# Mutating a minibinder against a two-component transcriptional regulator

Our target is a two-component transcriptional regulator.

Here is the target sequence: MRILLIEDDSKVSYWLVSKFQSSGHHCVPVESGEQALQALDGEAFDIIVLDRMLPGMDGMEVLRRLAGKPHPPVIILSAVDQASQRVEGLRAGAQDYLGKPFDFPELMVRMELLVRRSEEAPGNGPHLCVHDLQIDLMRRKVMRSGRPITLTDKEFLLLSTLAEHAGQTVPRGMLLEKVWGLQFDPRTNLIDVHVSKLRSKIDKDFTRPLLRTVRAMGYVLG

And here is the starting minibinder: MTHAEMLAMHRRNARARIDRAKRTGTTDDAFFYFLQYLKITKDPGVKRIQQRAMRELEEWKRSQ

Computed backbone of the complex, before any changes:
Amino acid sequence: MRILLIEDDSKVSYWLVSKFQSSGHHCVPVESGEQALQALDGEAFDIIVLDRMLPGMDGMEVLRRLAGKPHPPVIILSAVDQASQRVEGLRAGAQDYLGKPFDFPELMVRMELLVRRSEEAPGNGPHLCVHDLQIDLMRRKVMRSGRPITLTDKEFLLLSTLAEHAGQTVPRGMLLEKVWGLQFDPRTNLIDVHVSKLRSKIDKDFTRPLLRTVRAMGYVLG
Amino acid sequence: MTHAEMLAMHRRNARARIDRAKRTGTTDDAFFYFLQYLKITKDPGVKRIQQRAMRELEEWKRSQ
């Protein structure tokens, strides 16, 4: 699994990264909540391991910043001696909590259970699939033929809107409203520019183009 | 429990964990356990116990 580790202590971080790697997993360590948010924008992860005790920023603040965004399941590592800390972390959106000191095998079992539950959730993991294009709505991640595709926020909204209507022409007015919040056509090539950027990312290097222009009507994915 | 009794309990627990780790080949896990204690404990005596345990495990690992 791919792990984002948020831990400021370099010795603890080193040991955890080494243990994850020797167990056949990929771990990206970061030292702060801001670095974590940046990493989540640039890379897909299966799970977040969050140390509660970060300098300058409480791990709860990291959770609160994530709450408005799709993100992987979160497990919090915290000092054991206060039950109120466990309740606070769970109310802030953490899926599990593990007190320090912990044994590594227990951490791994809890992580595997969280990832498995996330993957096995029936119909409530909002994914859209259009042929070999896969869209994870919760994590805001896009894959084409197993290759990750990096999109801006506008490009993602455009793609997800088209994918919700896969095989159907989506009128320009709907795209303007859903992606830009506009109730009118601004007389610009706004949509055309973003569609062009999106097409270059999802179709250019692939044999089957999925994104088509329907002249005078709009666009269709699939 | 007195402070001296608390420290004695920590020494005993550290010794038991070191001995088990050497016997079962899990000294890296034991080292990480003690490293976690250093991050969370405030008592200087307990810190010294954990630091000694970590040094013993490192020296043992180098001798292997």

Every structure and outcome we discuss is computed rather than measured, so take each as likely but unverified.

## D28R

We begin on the binder's second helix. The bottom line on D28R is poorer predicted binding. The binder's Asp28 rests against the target's Trp15, and with arginine there, the model cannot place the binder reliably. The new positive charge may be unwelcome near the target's Lys19. The starting design remains our baseline, the best design so far.

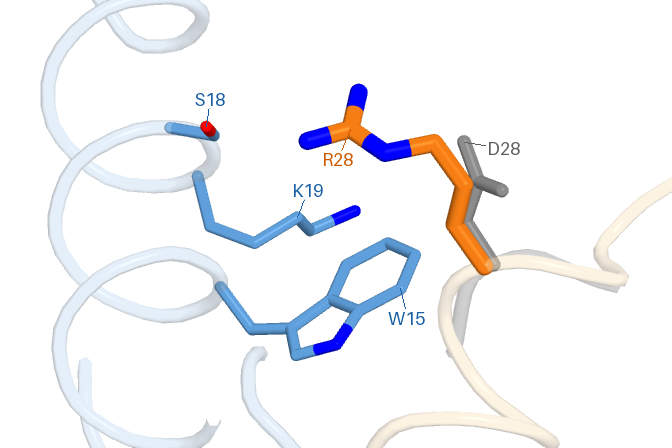
D28R beside the target's Trp15, Ser18 and Lys19, with the old side chain gray, the new one orange and target residues blue. Each close-up shows one of several predicted models, with close polar atoms joined by dashes; the discussion ignores those that don't recur across predictions.

## Y33F

Under Y33F, we expect an interface neither stronger nor weaker. The binder's Tyr33 lies against the target's Pro101. Phenylalanine keeps that contact and adds the neighboring Phe102, while the binder's Leu35 loses touch with the target's Val12. The hydroxyl seems dispensable, but with nothing gained overall, tyrosine stays.

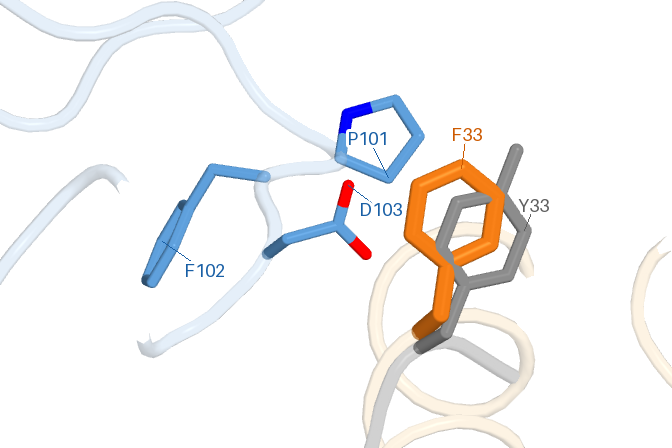
Y33F beside the target's Pro101, Phe102 and Asp103.

## Q36W/K39H

After Q36W/K39H, predicted binding is worse than the baseline's. The binder's Gln36 hydrogen-bonds to the backbone of the target's Phe102, and its Lys39 forms salt bridges with the target's Glu7, Asp8 and Asp51. The variant's placement is uncertain. Tryptophan may be too bulky, and a mostly neutral histidine may serve those acids poorly, but we cannot separate the two effects.

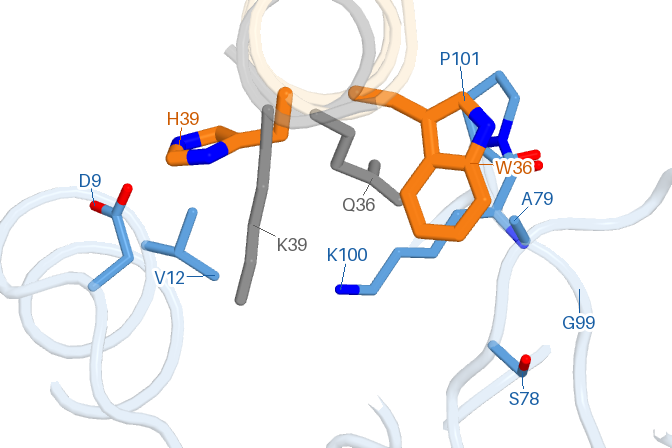
Q36W/K39H laid onto the baseline's pose, near target residues including Asp9, Val12, Lys100 and Pro101.

## F32G/K39R

In this model, F32G/K39R appears to leave the binder better at binding the target. The binder's Phe32 touches the target's Val12, Trp15, Leu16 and Phe102, whereas glycine only grazes Trp15. Arg39 keeps lysine's salt bridges, still sits near the target's like-charged Lys100, and adds a hydrogen bond to the backbone of the target's Met53.

The pose also shifts, and the binder's Asp28 gains a backbone hydrogen bond with the target's Trp15. Perhaps losing the ring lets the helix settle differently, or perhaps arginine anchors it better. Neither mutation gets sole credit, and both enter the baseline.

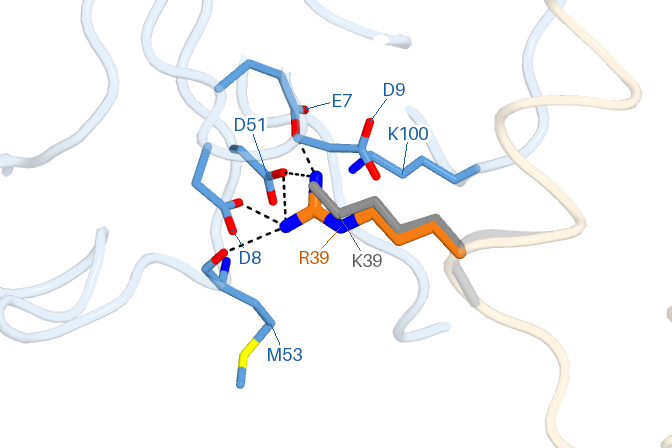
K39R, with the old binder laid onto the new pose, among the target's Glu7, Asp8, Asp9, Asp51, Met53 and Lys100.

## G32S

For G32S, the bottom line is far poorer predicted binding. The binder's Gly32 just brushes the target's Trp15, and serine leaves us without a trustworthy arrangement. The shifted helix plausibly has no room for even a small polar side chain here. Glycine stays.

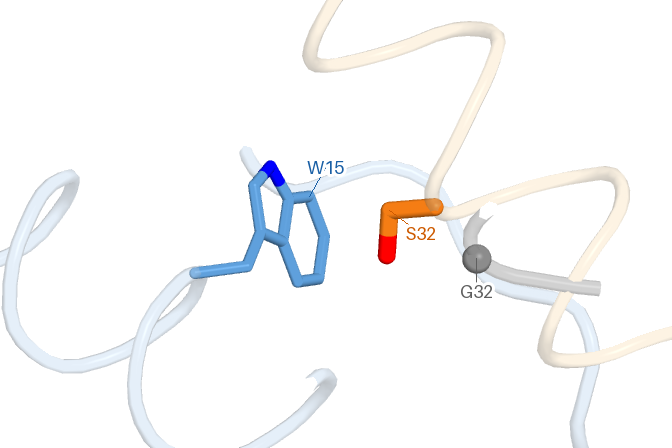
G32S beside the target's Trp15.

## I40D

Under I40D, the interface is predicted to become much weaker. The binder's Ile40 leans on the target's Ala79 and Lys100. You might expect aspartate to pair with that lysine, yet no convincing complex emerges. Isoleucine probably suits the alanine and the hydrocarbon stretch of the lysine, and we keep it.

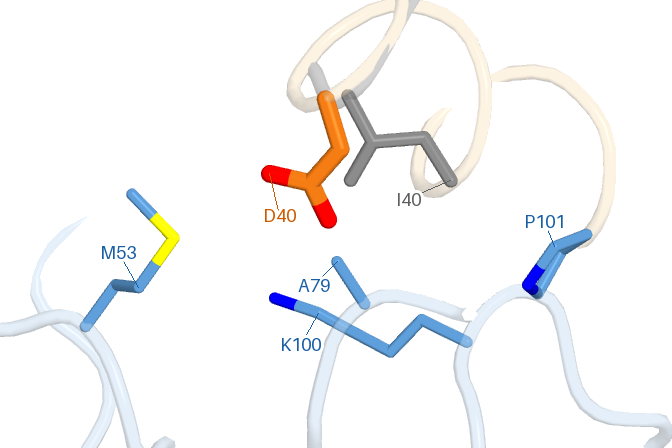
I40D near the target's Met53, Ala79, Lys100 and Pro101.

## L35E

Modelled binding after L35E is far worse than the baseline's. The binder's Leu35 nestles against the target's Lys11 and Val12, and with glutamate the binding mode is unclear. Again, a nearby lysine seems unable to compensate for putting charge into a nonpolar contact. Leucine remains.

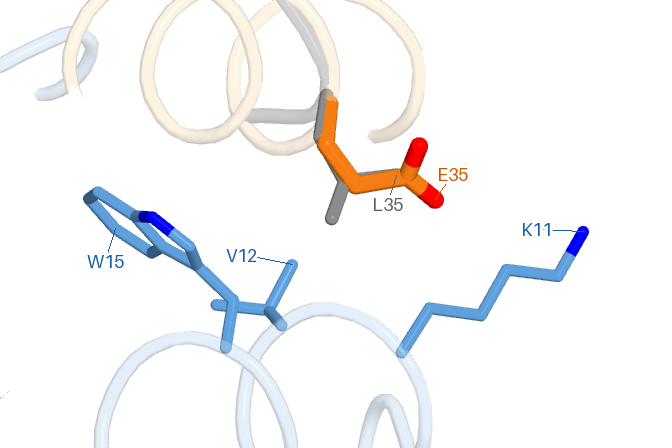
L35E laid onto the baseline's pose, beside the target's Lys11, Val12 and Trp15.

## D28Y/Y33M

In this model, D28Y/Y33M appears to make the binder much worse at binding. In the baseline, Asp28 has its backbone hydrogen bond with the target's Trp15, and Tyr33 covers the target's Pro101 and Phe102. The variant finds no dependable position. Added bulk at 28 or the lost ring at 33 could be responsible, and neither mutation is kept.

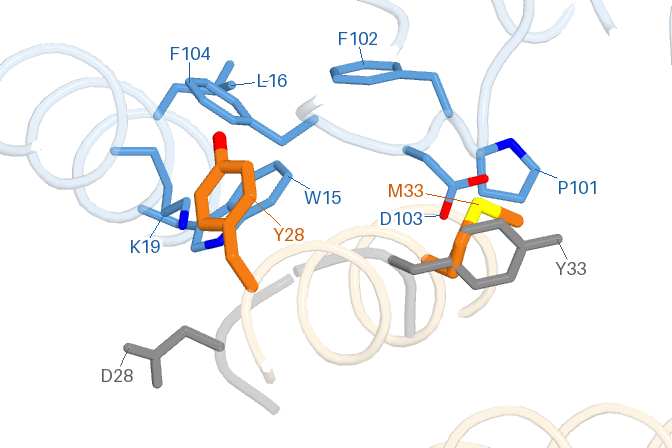
D28Y/Y33M laid onto the baseline's pose, near target residues including Trp15, Lys19, Pro101 and Phe102.

## Y37I

The bottom line on Y37I is improved predicted binding. Both side chains meet the target's Pro101, so the new contacts lie elsewhere: the binder's Tyr33 reaches the target's Asp103, and its Arg39 forms a salt bridge with the target's Asp9. A more compact hydrophobic residue may let its neighbors seat better. Ile37 joins the baseline.

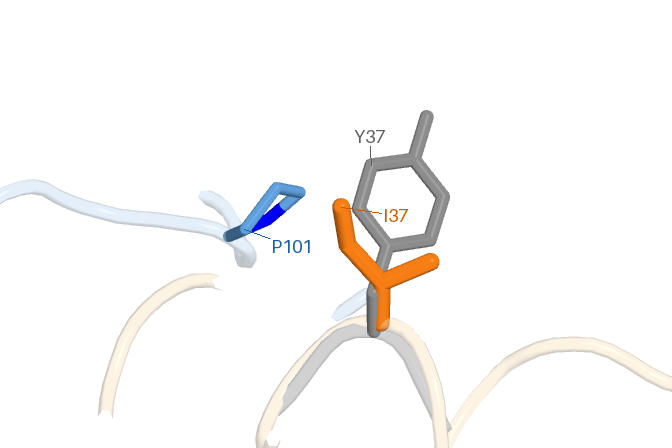
Y37I beside the target's Pro101.

## Y33E

Under Y33E, we expect a far weaker interface. The binder's Tyr33 now spans the target's loop at Pro101, Phe102 and Asp103, and the glutamate variant cannot be positioned with any certainty. It gives up a broad ring and brings negative charge toward Asp103, both plausible costs. We keep tyrosine.

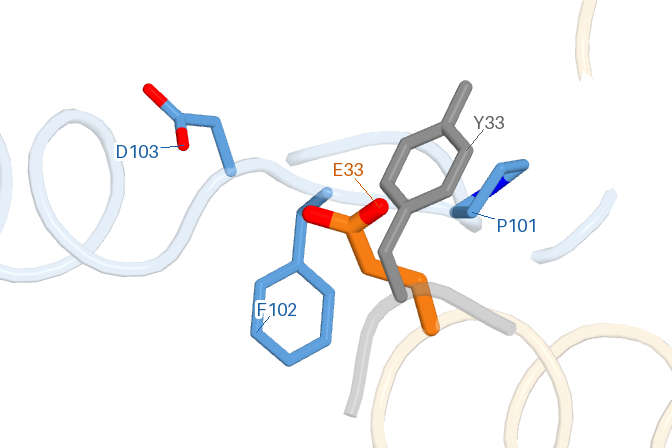
E33 and the tyrosine it replaces in Y33E, with the target's Pro101, Phe102 and Asp103.

## D28P

After D28P, computed binding falls far below the baseline's. The binder's Asp28 meets the target's Trp15 through a backbone hydrogen bond, and with proline the model settles on no clear complex. Proline restricts the backbone and lacks an amide hydrogen, so it may disturb this end of the helix. Aspartate stays.

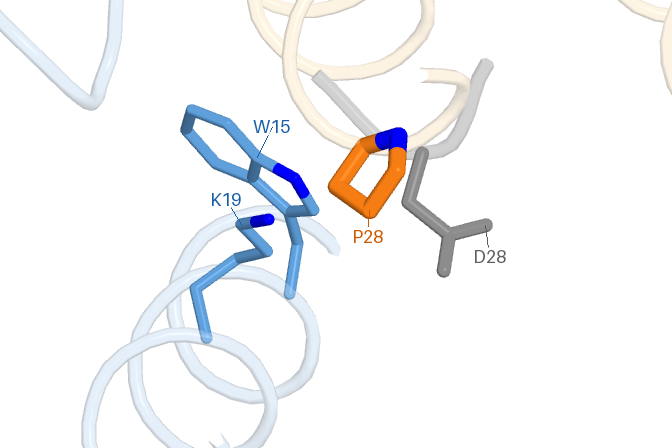
D28P laid onto the baseline's pose, near the target's Trp15 and Lys19.

## L35V

In this model, L35V appears to leave the binder far worse at binding. Valine touches the target's Lys11 and Val12 just as leucine does, so the contacts don't explain this round. Valine's shorter reach or lower helix propensity might. The baseline is unchanged.

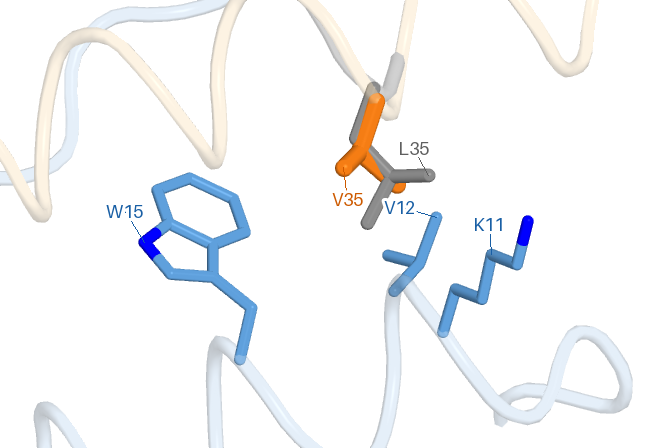
L35V beside the target's Lys11, Val12 and Trp15.

## D28W/I40Q

For D28W/I40Q, the prediction comes down to poorer binding. The binder's Trp28 keeps the backbone hydrogen bond, spreads over the target's Tyr14, Trp15, Ser18 and Lys19, and hydrogen-bonds to Ser18. Gln40, like isoleucine, meets the target's Ala79 and Lys100. Notice that extra contacts guarantee nothing. Polarity at 40 may outweigh them, or tryptophan may itself be costly. Neither mutation goes forward.

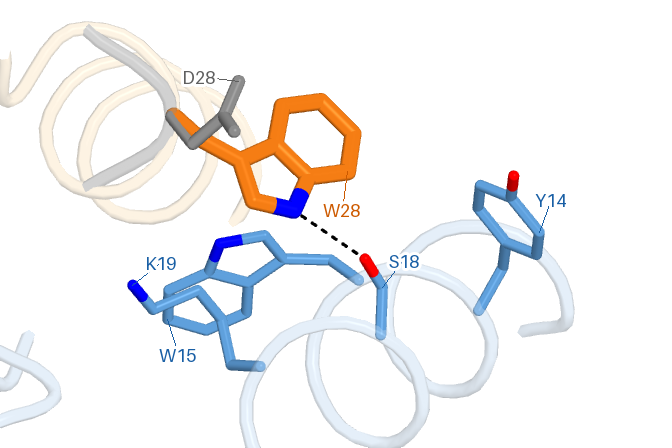
D28W, with the old binder laid onto the new pose, beside the target's Tyr14, Trp15, Ser18 and Lys19.

## R17K

Under R17K, on the binder's first helix, the modelled interface is about as strong as before. Lysine preserves arginine's salt bridge with the target's Asp103, although the binder's Gln36 loses a contact with the target's Trp15. Either positive side chain seems to serve, and the baseline retains arginine.

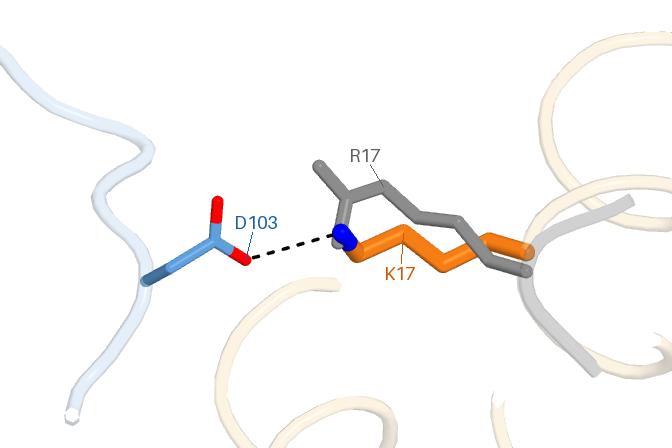
R17K beside the target's Asp103.

## Y33I

Predicted binding after Y33I is far worse than the baseline's. Isoleucine still touches the target's Pro101, Phe102 and Asp103. Elsewhere, the target's Trp15 trades contact with the binder's Gln36 for Leu35, and the binder's Arg39 regains a hydrogen bond to the target's Met53 backbone. These changes hardly explain the drop, though a flat ring may fit this loop better than a branched chain. Tyrosine remains.

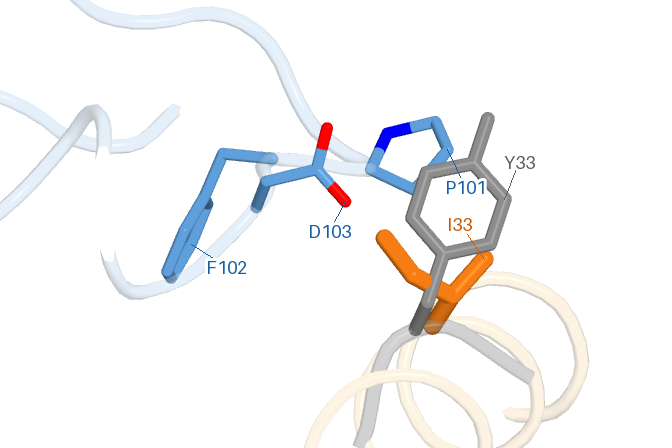
Y33I beside the target's Pro101, Phe102 and Asp103.

## F31W

In this model, F31W appears to leave the binder better at binding. In the baseline, Phe31 makes no consistent contact with the target, whereas tryptophan reaches the target's Trp15. Its larger ring probably closes a gap. Trp31 is carried forward.

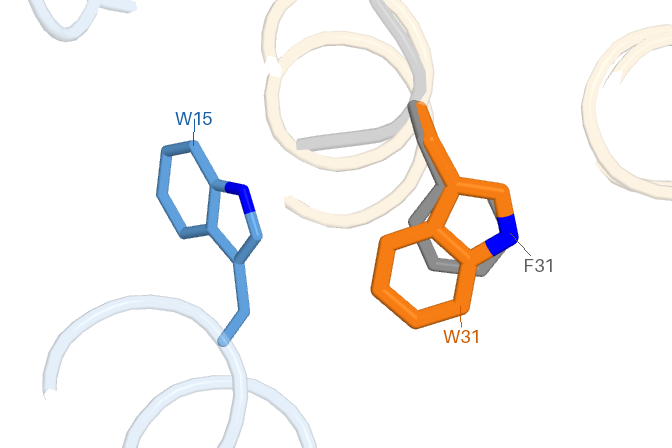
F31W, with the old binder laid onto the new pose, beside the target's Trp15.

## F31W/F32G/Y37I/K39R

The best design overall carries F31W/F32G/Y37I/K39R. It is predicted to bind far better than the start, and its interface is modelled with confidence.

Here is its sequence: MTHAEMLAMHRRNARARIDRAKRTGTTDDAWGYFLQILRITKDPGVKRIQQRAMRELEEWKRSQ

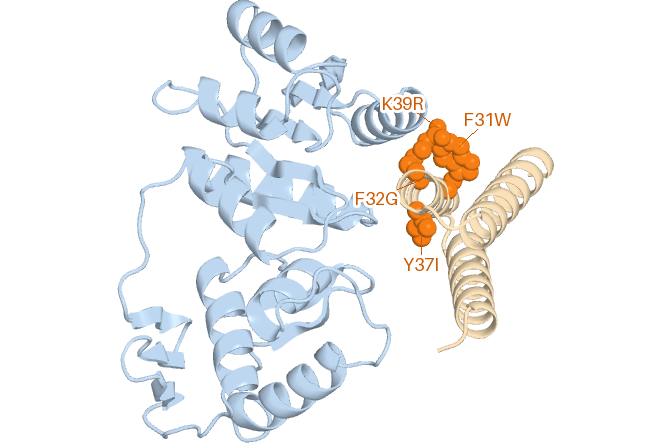
The final complex, with the target pale blue, the binder pale orange and side chains that differ from the start as orange spheres.

So what does this target want? The predictions favor an interface carried mainly by the binder's second helix. Facing the target's Trp15, they favor aspartate at 28, tryptophan at 31 and, in this pose, glycine at 32. Leucine at 35 suits the target's Lys11 and Val12.

Along the target's loop from Lys100 to Asp103, they favor an aromatic ring at 33, isoleucines at 37 and 40, and a glutamine at 36 that hydrogen-bonds to the backbone, though that glutamine is never varied alone.

Charges complete the interface. A positive residue at binder position 17 pairs with the target's Asp103, and the binder's Asp29 with the target's Lys19. The binder's Arg39, which arrives together with Gly32, ends up paired with the target's Asp9 rather than its earlier acidic partners.

The predictions argue against acids at binder positions 33, 35 and 40, against arginine or proline at 28, and against serine at 32. Even hydrophobic replacements seem to need a matching shape, since isoleucine at 33 and valine at 35 keep their target partners yet are expected to bind far more weakly.